# Fitting a minibinder to a Caudoviricetes coil containing protein

How can one small protein satisfy a surface that is oily in one place and positively charged in another, and that also offers a strand's backbone for hydrogen bonding? This site, on a coil containing protein from unclassified Caudoviricetes, poses that problem for a helical binder of 65 residues. All structures and binding outcomes here are predictions, with no affinity measurements behind them.

Target sequence: METPKLPIHYRYYDTVCQTGVVIVEQKFYPIRETPCFYFVLGEFDYKLHVAGNDRSHHAKRVGKNSTRSKCYPTKELALNSFLIRKRKQAIHAKRALKQTEIILTNEELIKPENFKRVYGSKEVMIPAESHVSNNFVFD

Starting binder: GKEIPQKEFERQFDRFAKSFEDMQDDGASRDDKLAAYDRLAAKFAGYENSPVATYIDLFYEVQFQ

Modelled complex:
Amino acid sequence: METPKLPIHYRYYDTVCQTGVVIVEQKFYPIRETPCFYFVLGEFDYKLHVAGNDRSHHAKRVGKNSTRSKCYPTKELALNSFLIRKRKQAIHAKRALKQTEIILTNEELIKPENFKRVYGSKEVMIPAESHVSNNFVFD
Amino acid sequence: GKEIPQKEFERQFDRFAKSFEDMQDDGASRDDKLAAYDRLAAKFAGYENSPVATYIDLFYEVQFQ
Repeated sequence: METPKLPIHYRYYDTVCQTGVVIVEQKFYPIRETPCFYFVLGEFDYKLHVAGNDRSHHAKRVGKNSTRSKCYPTKELALNSFLIRKRKQAIHAKRALKQTEIILTNEELIKPENFKRVYGSKEVMIPAESHVSNNFVFD
Repeated sequence: GKEIPQKEFERQFDRFAKSFEDMQDDGASRDDKLAAYDRLAAKFAGYENSPVATYIDLFYEVQFQ
């Protein structure tokens, strides 16, 4: 019986162009396998590798059962990983925006004379932050 | 032209490739990625040893074609 072919791995990312947001598919090519891992090269490194320029030291080690991998052996797994990354990115961006808005709506408190030394640092506190934060979560 | 040892060029190229991957993962636009590539190509303009042109041209082909 022939040995199974090693699976191509996939990763998706997005980028902005003039006409909108584009989601791009990357391929990673397996060059070696162990019982628990694949060792894969991206397309650039793979093309050099098969042309005789040994790129084995650039191979990424991918756990066969990993759920936190850079790339995955099926498009469906890779797309799911991409969407999870985007959901996490959206949460971070929303929190960063909220923090920025709190600062900008309290600019009158942000003056040099309001910074007080608090053990090792000069700080100013916007005093409604903790109560407002709890209410924001449930409003 | 200029010459650079292949191992030293590969070290500098690999640093660039890692940085490029990081900016891509951070959502950089196509124009920003192209500007980064153009800076790399300009940095190594005039080098004529074989790995320089091959790596730079192949990288463009893979990333932008």

At the start, binder F13 in helix 1 and Y55, L58, F59 and V62 in helix 3 gather around target F44. Binder D14, E21 and D25 form salt bridges with the target's basic residues, while the backbone of binder residues 28 to 30 meets target T15 and V16. Each variant mutates the best binder so far, called the parent sequence.

## 1. A28L

What happens when leucine replaces the loop alanine before helix 2?

Result: A large predicted loss. Binder A28 hydrogen-bonds to target T15 through its backbone, and with leucine the binder cannot be placed reliably. A backbone bond needs no extra side chain, and the bulk may disturb the loop.

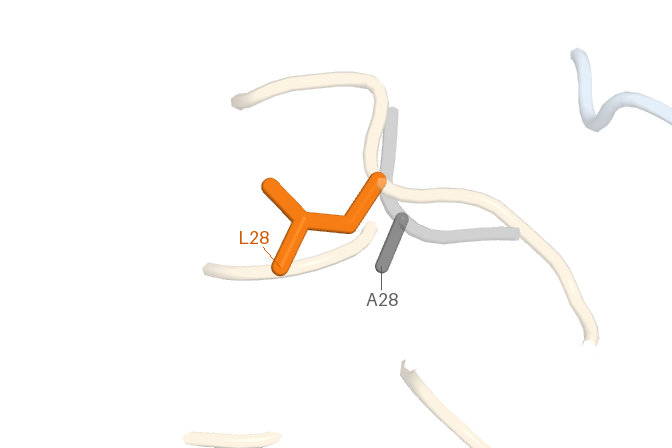
A28L, with the old side chain gray and the new one orange; target residues, blue in close-ups, are too distant to appear here. The close-ups each come from a single predicted structure, whose polar contacts are dashed; only those that persist from model to model count as bonds in the text.

## 2. R30G

Binder R30 bonds to target T15 and V16 through its backbone, so can glycine do the job?

Result: The mutation brings a predicted loss, and the binding arrangement becomes uncertain. Glycine can make the same bonds, but its flexibility may loosen the start of helix 2 that presents them.

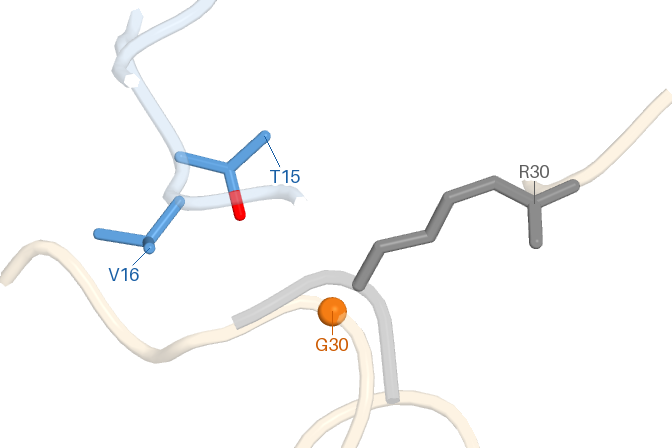
R30G beside target T15 and V16.

## 3. D57N

Does it matter if an aspartate in helix 3 becomes a neutral amide?

Result: Yes, it gives a predicted gain, and D57N joins the parent sequence. Neither residue keeps up a contact with the target, so the contacts do not explain the improvement.

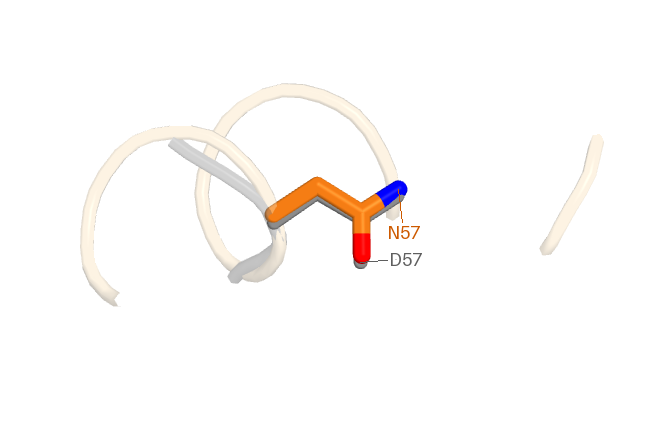
D57N, with no target residue near enough to draw.

## 4. Y55R

Can arginine, another long hydrogen-bond donor, stand in for this helix 3 tyrosine?

Result: No, the predicted loss is large. Binder Y55 rests against target F44 and L48 and hydrogen-bonds to target R55, whereas the variant has no dependable placement. Arginine probably gives up the ring's packing while putting positive charge beside a target arginine.

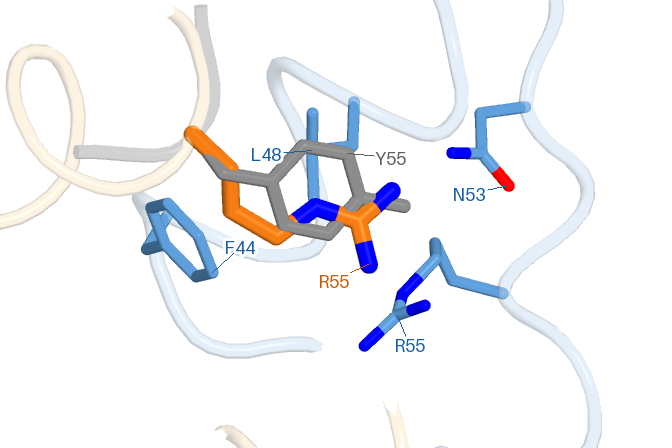
Y55R among target F44, L48, N53 and R55.

## 5. L40V and P51F

What follows from a smaller side chain in helix 2 together with phenylalanine for proline in helix 3?

Result: A predicted gain, and both mutations are carried forward. Neither position touches the target consistently, before or after. The benefit may lie in the binder's own fold, and it cannot be assigned to either mutation alone.

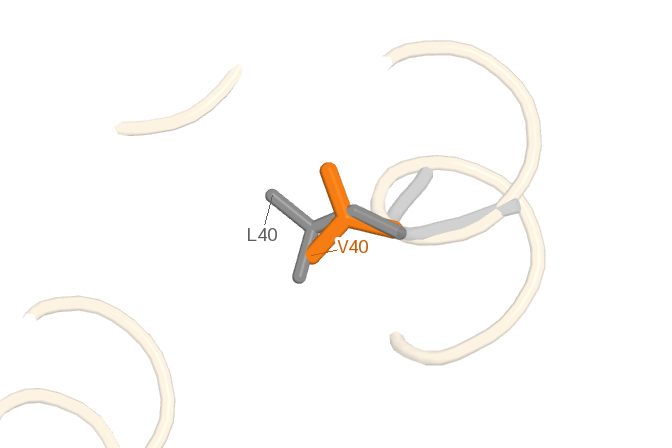
L40V, with no target residue within drawing range.

## 6. F13L

Is leucine enough where binder F13 meets target F44?

Result: This variant suffers a large predicted loss. Leucine still touches target F44, but target R55 loses its hydrogen bond with binder Y55 and gains a salt bridge with binder E10. The flat ring may give a fit that oiliness alone cannot supply.

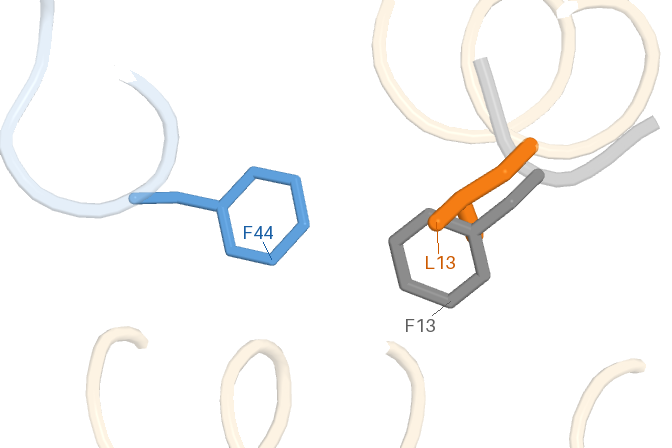
F13L next to target F44.

## 7. I56V

What does trimming one carbon from this helix 3 isoleucine do?

Result: Predicted binding is essentially unchanged, and the parent sequence keeps I56. Neither side chain has a lasting target contact, which may be why the trim is tolerated.

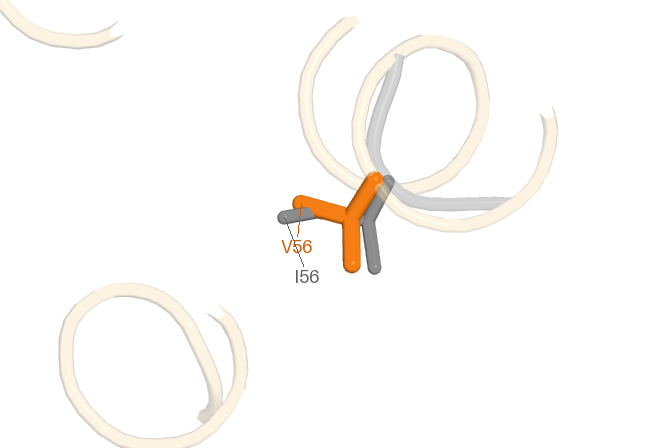
I56V, with no target residue close enough to show.

## 8. D14N and R30S

How does the binder fare with neutral polar residues at these charged positions in helices 1 and 2?

Result: It takes a large predicted loss. Binder N14 keeps the contacts with target H58, but the salt bridge to target R55 becomes a hydrogen bond, and binder E10 picks up a bridge to that arginine. Binder S30 retains the backbone bonds, although neighboring S29 leaves target V16. Either mutation could be responsible.

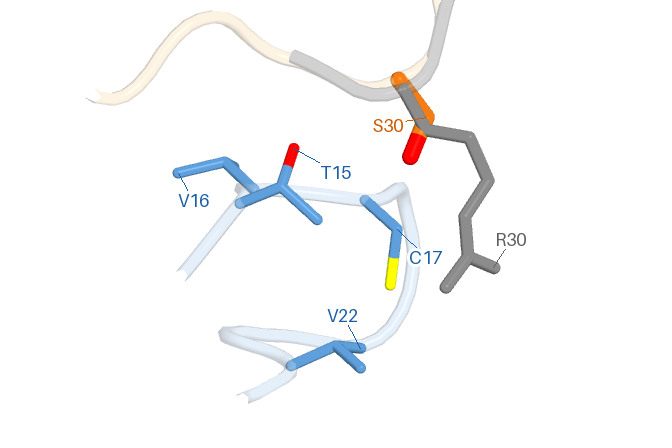
R30S with target T15, V16, C17 and V22.

## 9. V62Y

What if an aromatic ring replaces the valine near the end of helix 3?

Result: A large predicted loss follows. Binder V62 sits against target E43 and F44, and tyrosine leaves no clear binding arrangement. The ring may be too big for a space that suits valine.

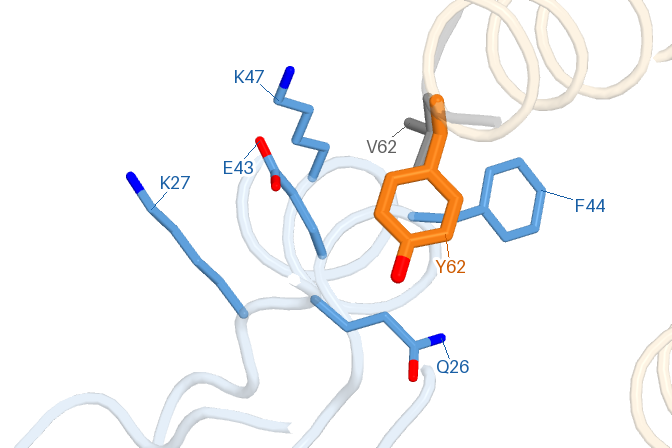
V62Y with target Q26, K27, E43, F44 and K47.

## 10. S29N

Can the loop serine grow into an asparagine?

Result: Only at a predicted loss. Binder N29 touches target V16 as serine does, but the backbone-to-backbone bond between binder R30 and target V16 disappears. The larger residue may nudge the loop out of line with the strand.

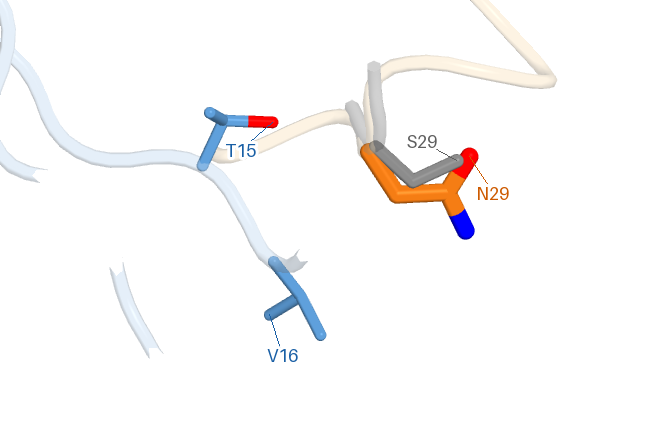
S29N near target T15 and V16.

## 11. F13V and S29T

How do side chains that branch near the backbone serve in helix 1 and the loop?

Result: Together they produce a large predicted loss. In the parent sequence, F13 meets target F44 and S29 meets target V16, but this variant cannot be positioned with confidence. Losing the ring is a plausible cause, given F13L, though threonine may contribute.

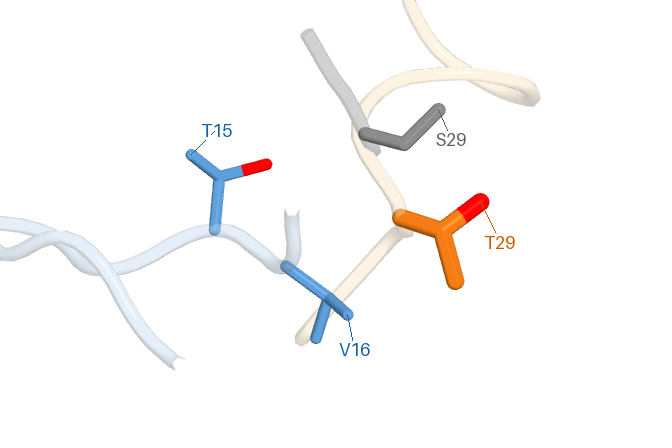
S29T alongside target T15 and V16.

## 12. F13Y

What if binder position 13 keeps its ring and adds a hydroxyl?

Result: The predicted loss is large. Tyrosine still lies against target F44, but binder D14 loses its salt bridge to target R55 and its contacts with target H58. Binder E10 bridges to that arginine instead. Accommodating the hydroxyl may shift this part of helix 1.

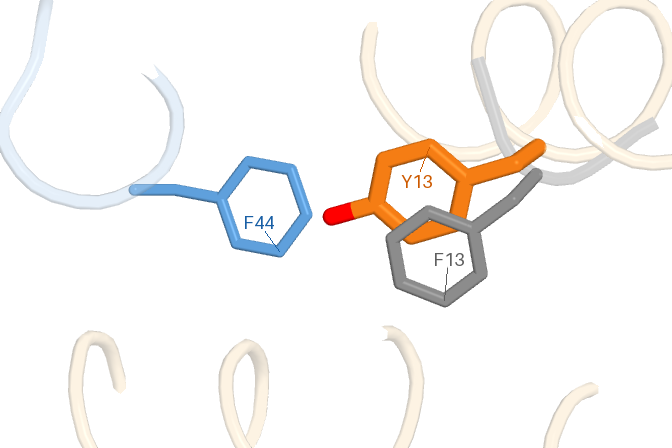
F13Y against target F44.

## 13. A28M

Does flexible, unbranched methionine suit the loop?

Result: It causes a predicted loss, though a milder one than leucine caused. The backbone bond to target T15 survives, so the contacts leave the loss unexplained. Both substitutions suggest a preference for a small residue here.

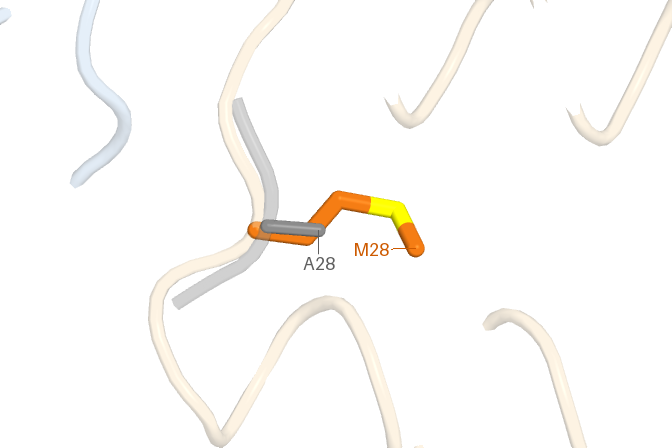
A28M, with no target residue nearby to draw.

## 14. D14E and Q24E

What comes of lengthening one acid in helix 1 and introducing another?

Result: A large predicted loss, with no trustworthy placement of the binder. The longer acid may spoil the fit of binder D14 to target R55 and H58. Glutamate also lacks the amide donor of binder Q24, which hydrogen-bonds to target Y13. These effects cannot be separated here.

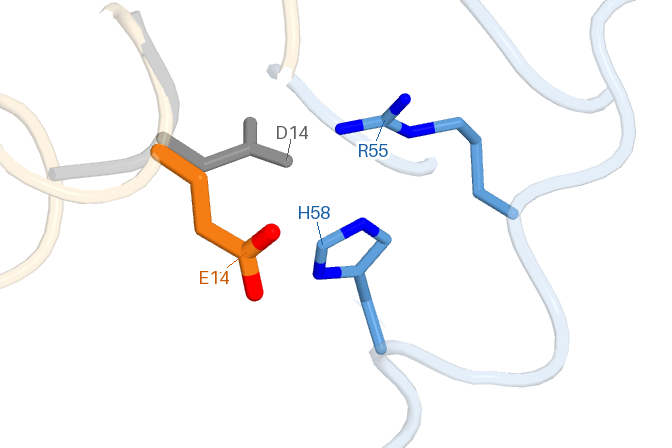
D14E facing target R55 and H58.

## 15. Q24R

Can arginine take over from glutamine beside target Y13?

Result: The swap leads to a large predicted loss. Arginine still touches target Y13 but loses the hydrogen bond, and binder S29 and R30 let go of target T15 and V16. A new bond from binder Q6 to target N53 does not compensate. The long, charged side chain may push the loop off the strand.

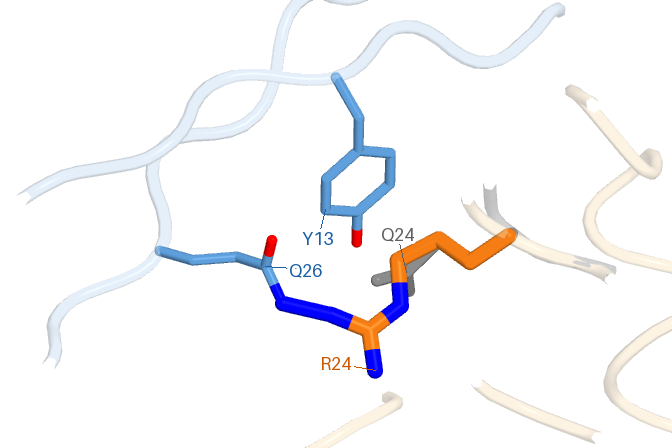
Q24R with target Y13 and Q26.

## 16. Q6E and F13Y

How does tyrosine at binder position 13 fare with a new acid earlier in helix 1?

Result: The pair shows a large predicted loss. Binder Q6 only grazes target N53 and binder F13 rests on target F44, while the variant's contacts are uncertain. F13Y is costly even alone, so this says little about Q6E.

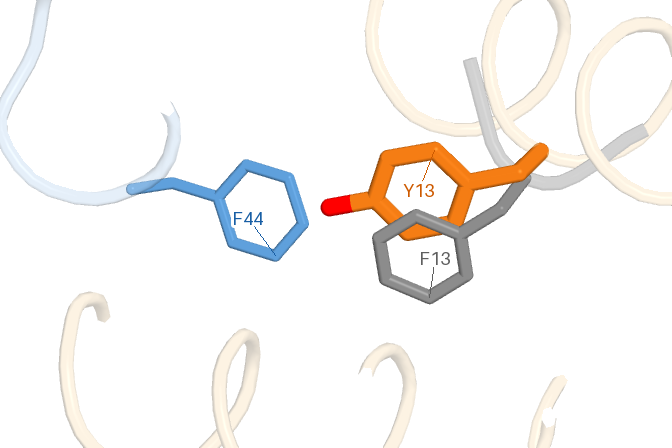
F13Y in this variant, with target F44.

## 17. F59Y

What does an added hydroxyl do on this helix 3 phenylalanine?

Result: There is no appreciable predicted change, and the parent sequence retains F59. Either ring contacts target F44. Unlike binder position 13, this one appears to have room for a hydroxyl, although both face the same target residue.

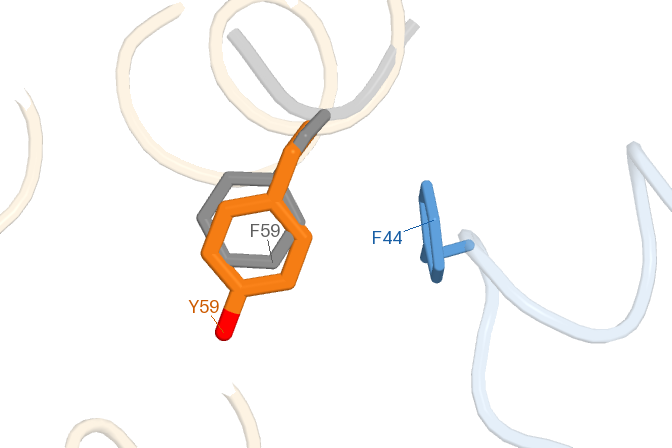
F59Y beside target F44.

## 18. E10N and L58A

What happens when a helix 1 acid becomes an amide and a helix 3 leucine becomes alanine?

Result: The outcome is a large predicted loss, and the complex is poorly defined. Binder E10 merely brushes target N53 and R55, while binder L58 nestles against target F44, K47 and L48. Lost leucine packing seems the likelier cause, but neither mutation is tested alone.

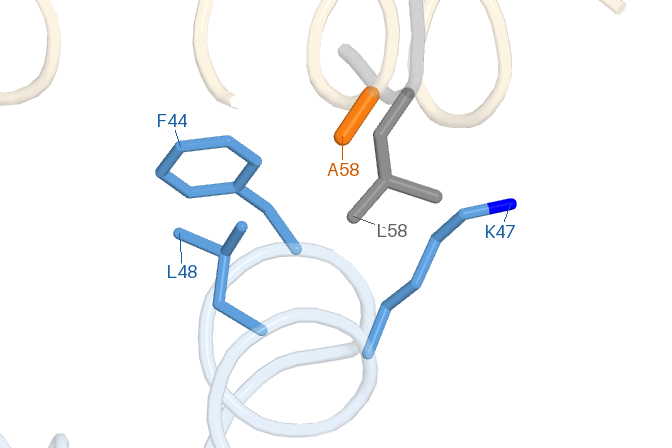
L58A with target F44, K47 and L48.

## 19. K33L

In the parent sequence, K33 in helix 2 hydrogen-bonds to target Y13. What does leucine do in its place?

Result: It delivers a predicted gain and is kept. Leucine gives up that bond and only skims target Y13 and T15, while binder Q24 gains a hydrogen bond to target Q26. Removing the lysine may let the glutamine settle better, or ease repulsion from this basic site.

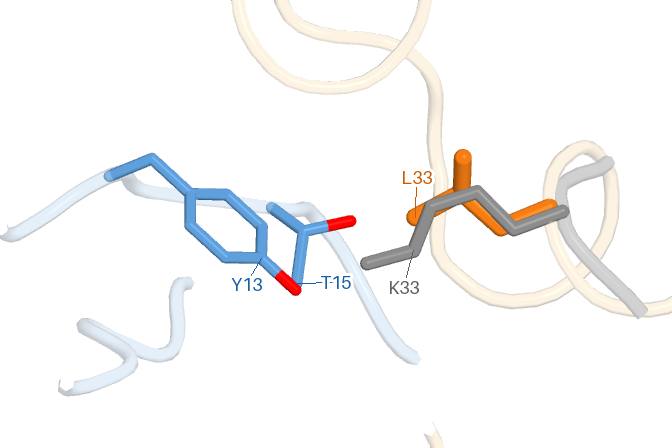
K33L near target Y13 and T15.

## What this target wants

The best design carries K33L, L40V, P51F and D57N, which together give a large predicted gain over the start and a confidently modelled interface.

Final binder: GKEIPQKEFERQFDRFAKSFEDMQDDGASRDDLLAAYDRVAAKFAGYENSFVATYINLFYEVQFQ

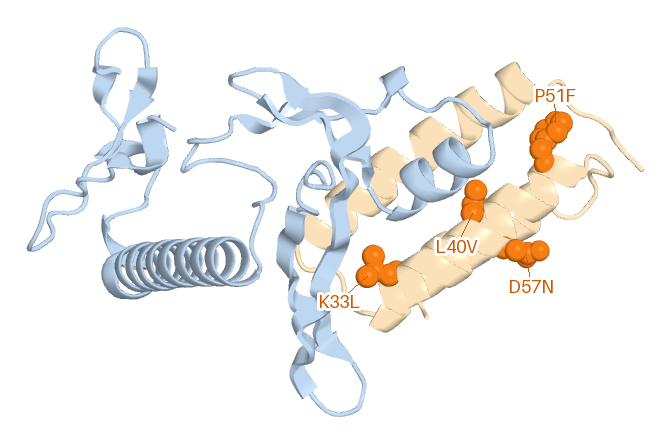
The final complex, with the target pale blue, the binder pale orange and side chains that differ from the start as orange spheres.

Around target F44, the predictions favor a closely fitted hydrophobic cluster of binder F13, Y55, L58 and V62, with phenylalanine or tyrosine at 59. They disfavor shrinking or hydroxylating binder F13, placing arginine at 55 and putting a bulky ring at 62.

For the polar surface, the favored design pairs binder D14 with target R55 and H58, binder E21 with target K70, and binder D25 with target R11 and K70. Binder E10 hydrogen-bonds to target N53. The neutral amide of binder Q24 serves target Y13 and Q26, with leucine preferred to lysine at binder position 33.

Along target T15 and V16, the predictions favor small residues at binder positions 28 and 29 and arginine over glycine at 30, probably to keep the backbone aligned. Overall, they favor preserving these central contacts and seeking gains at the rim of the interface or beyond it.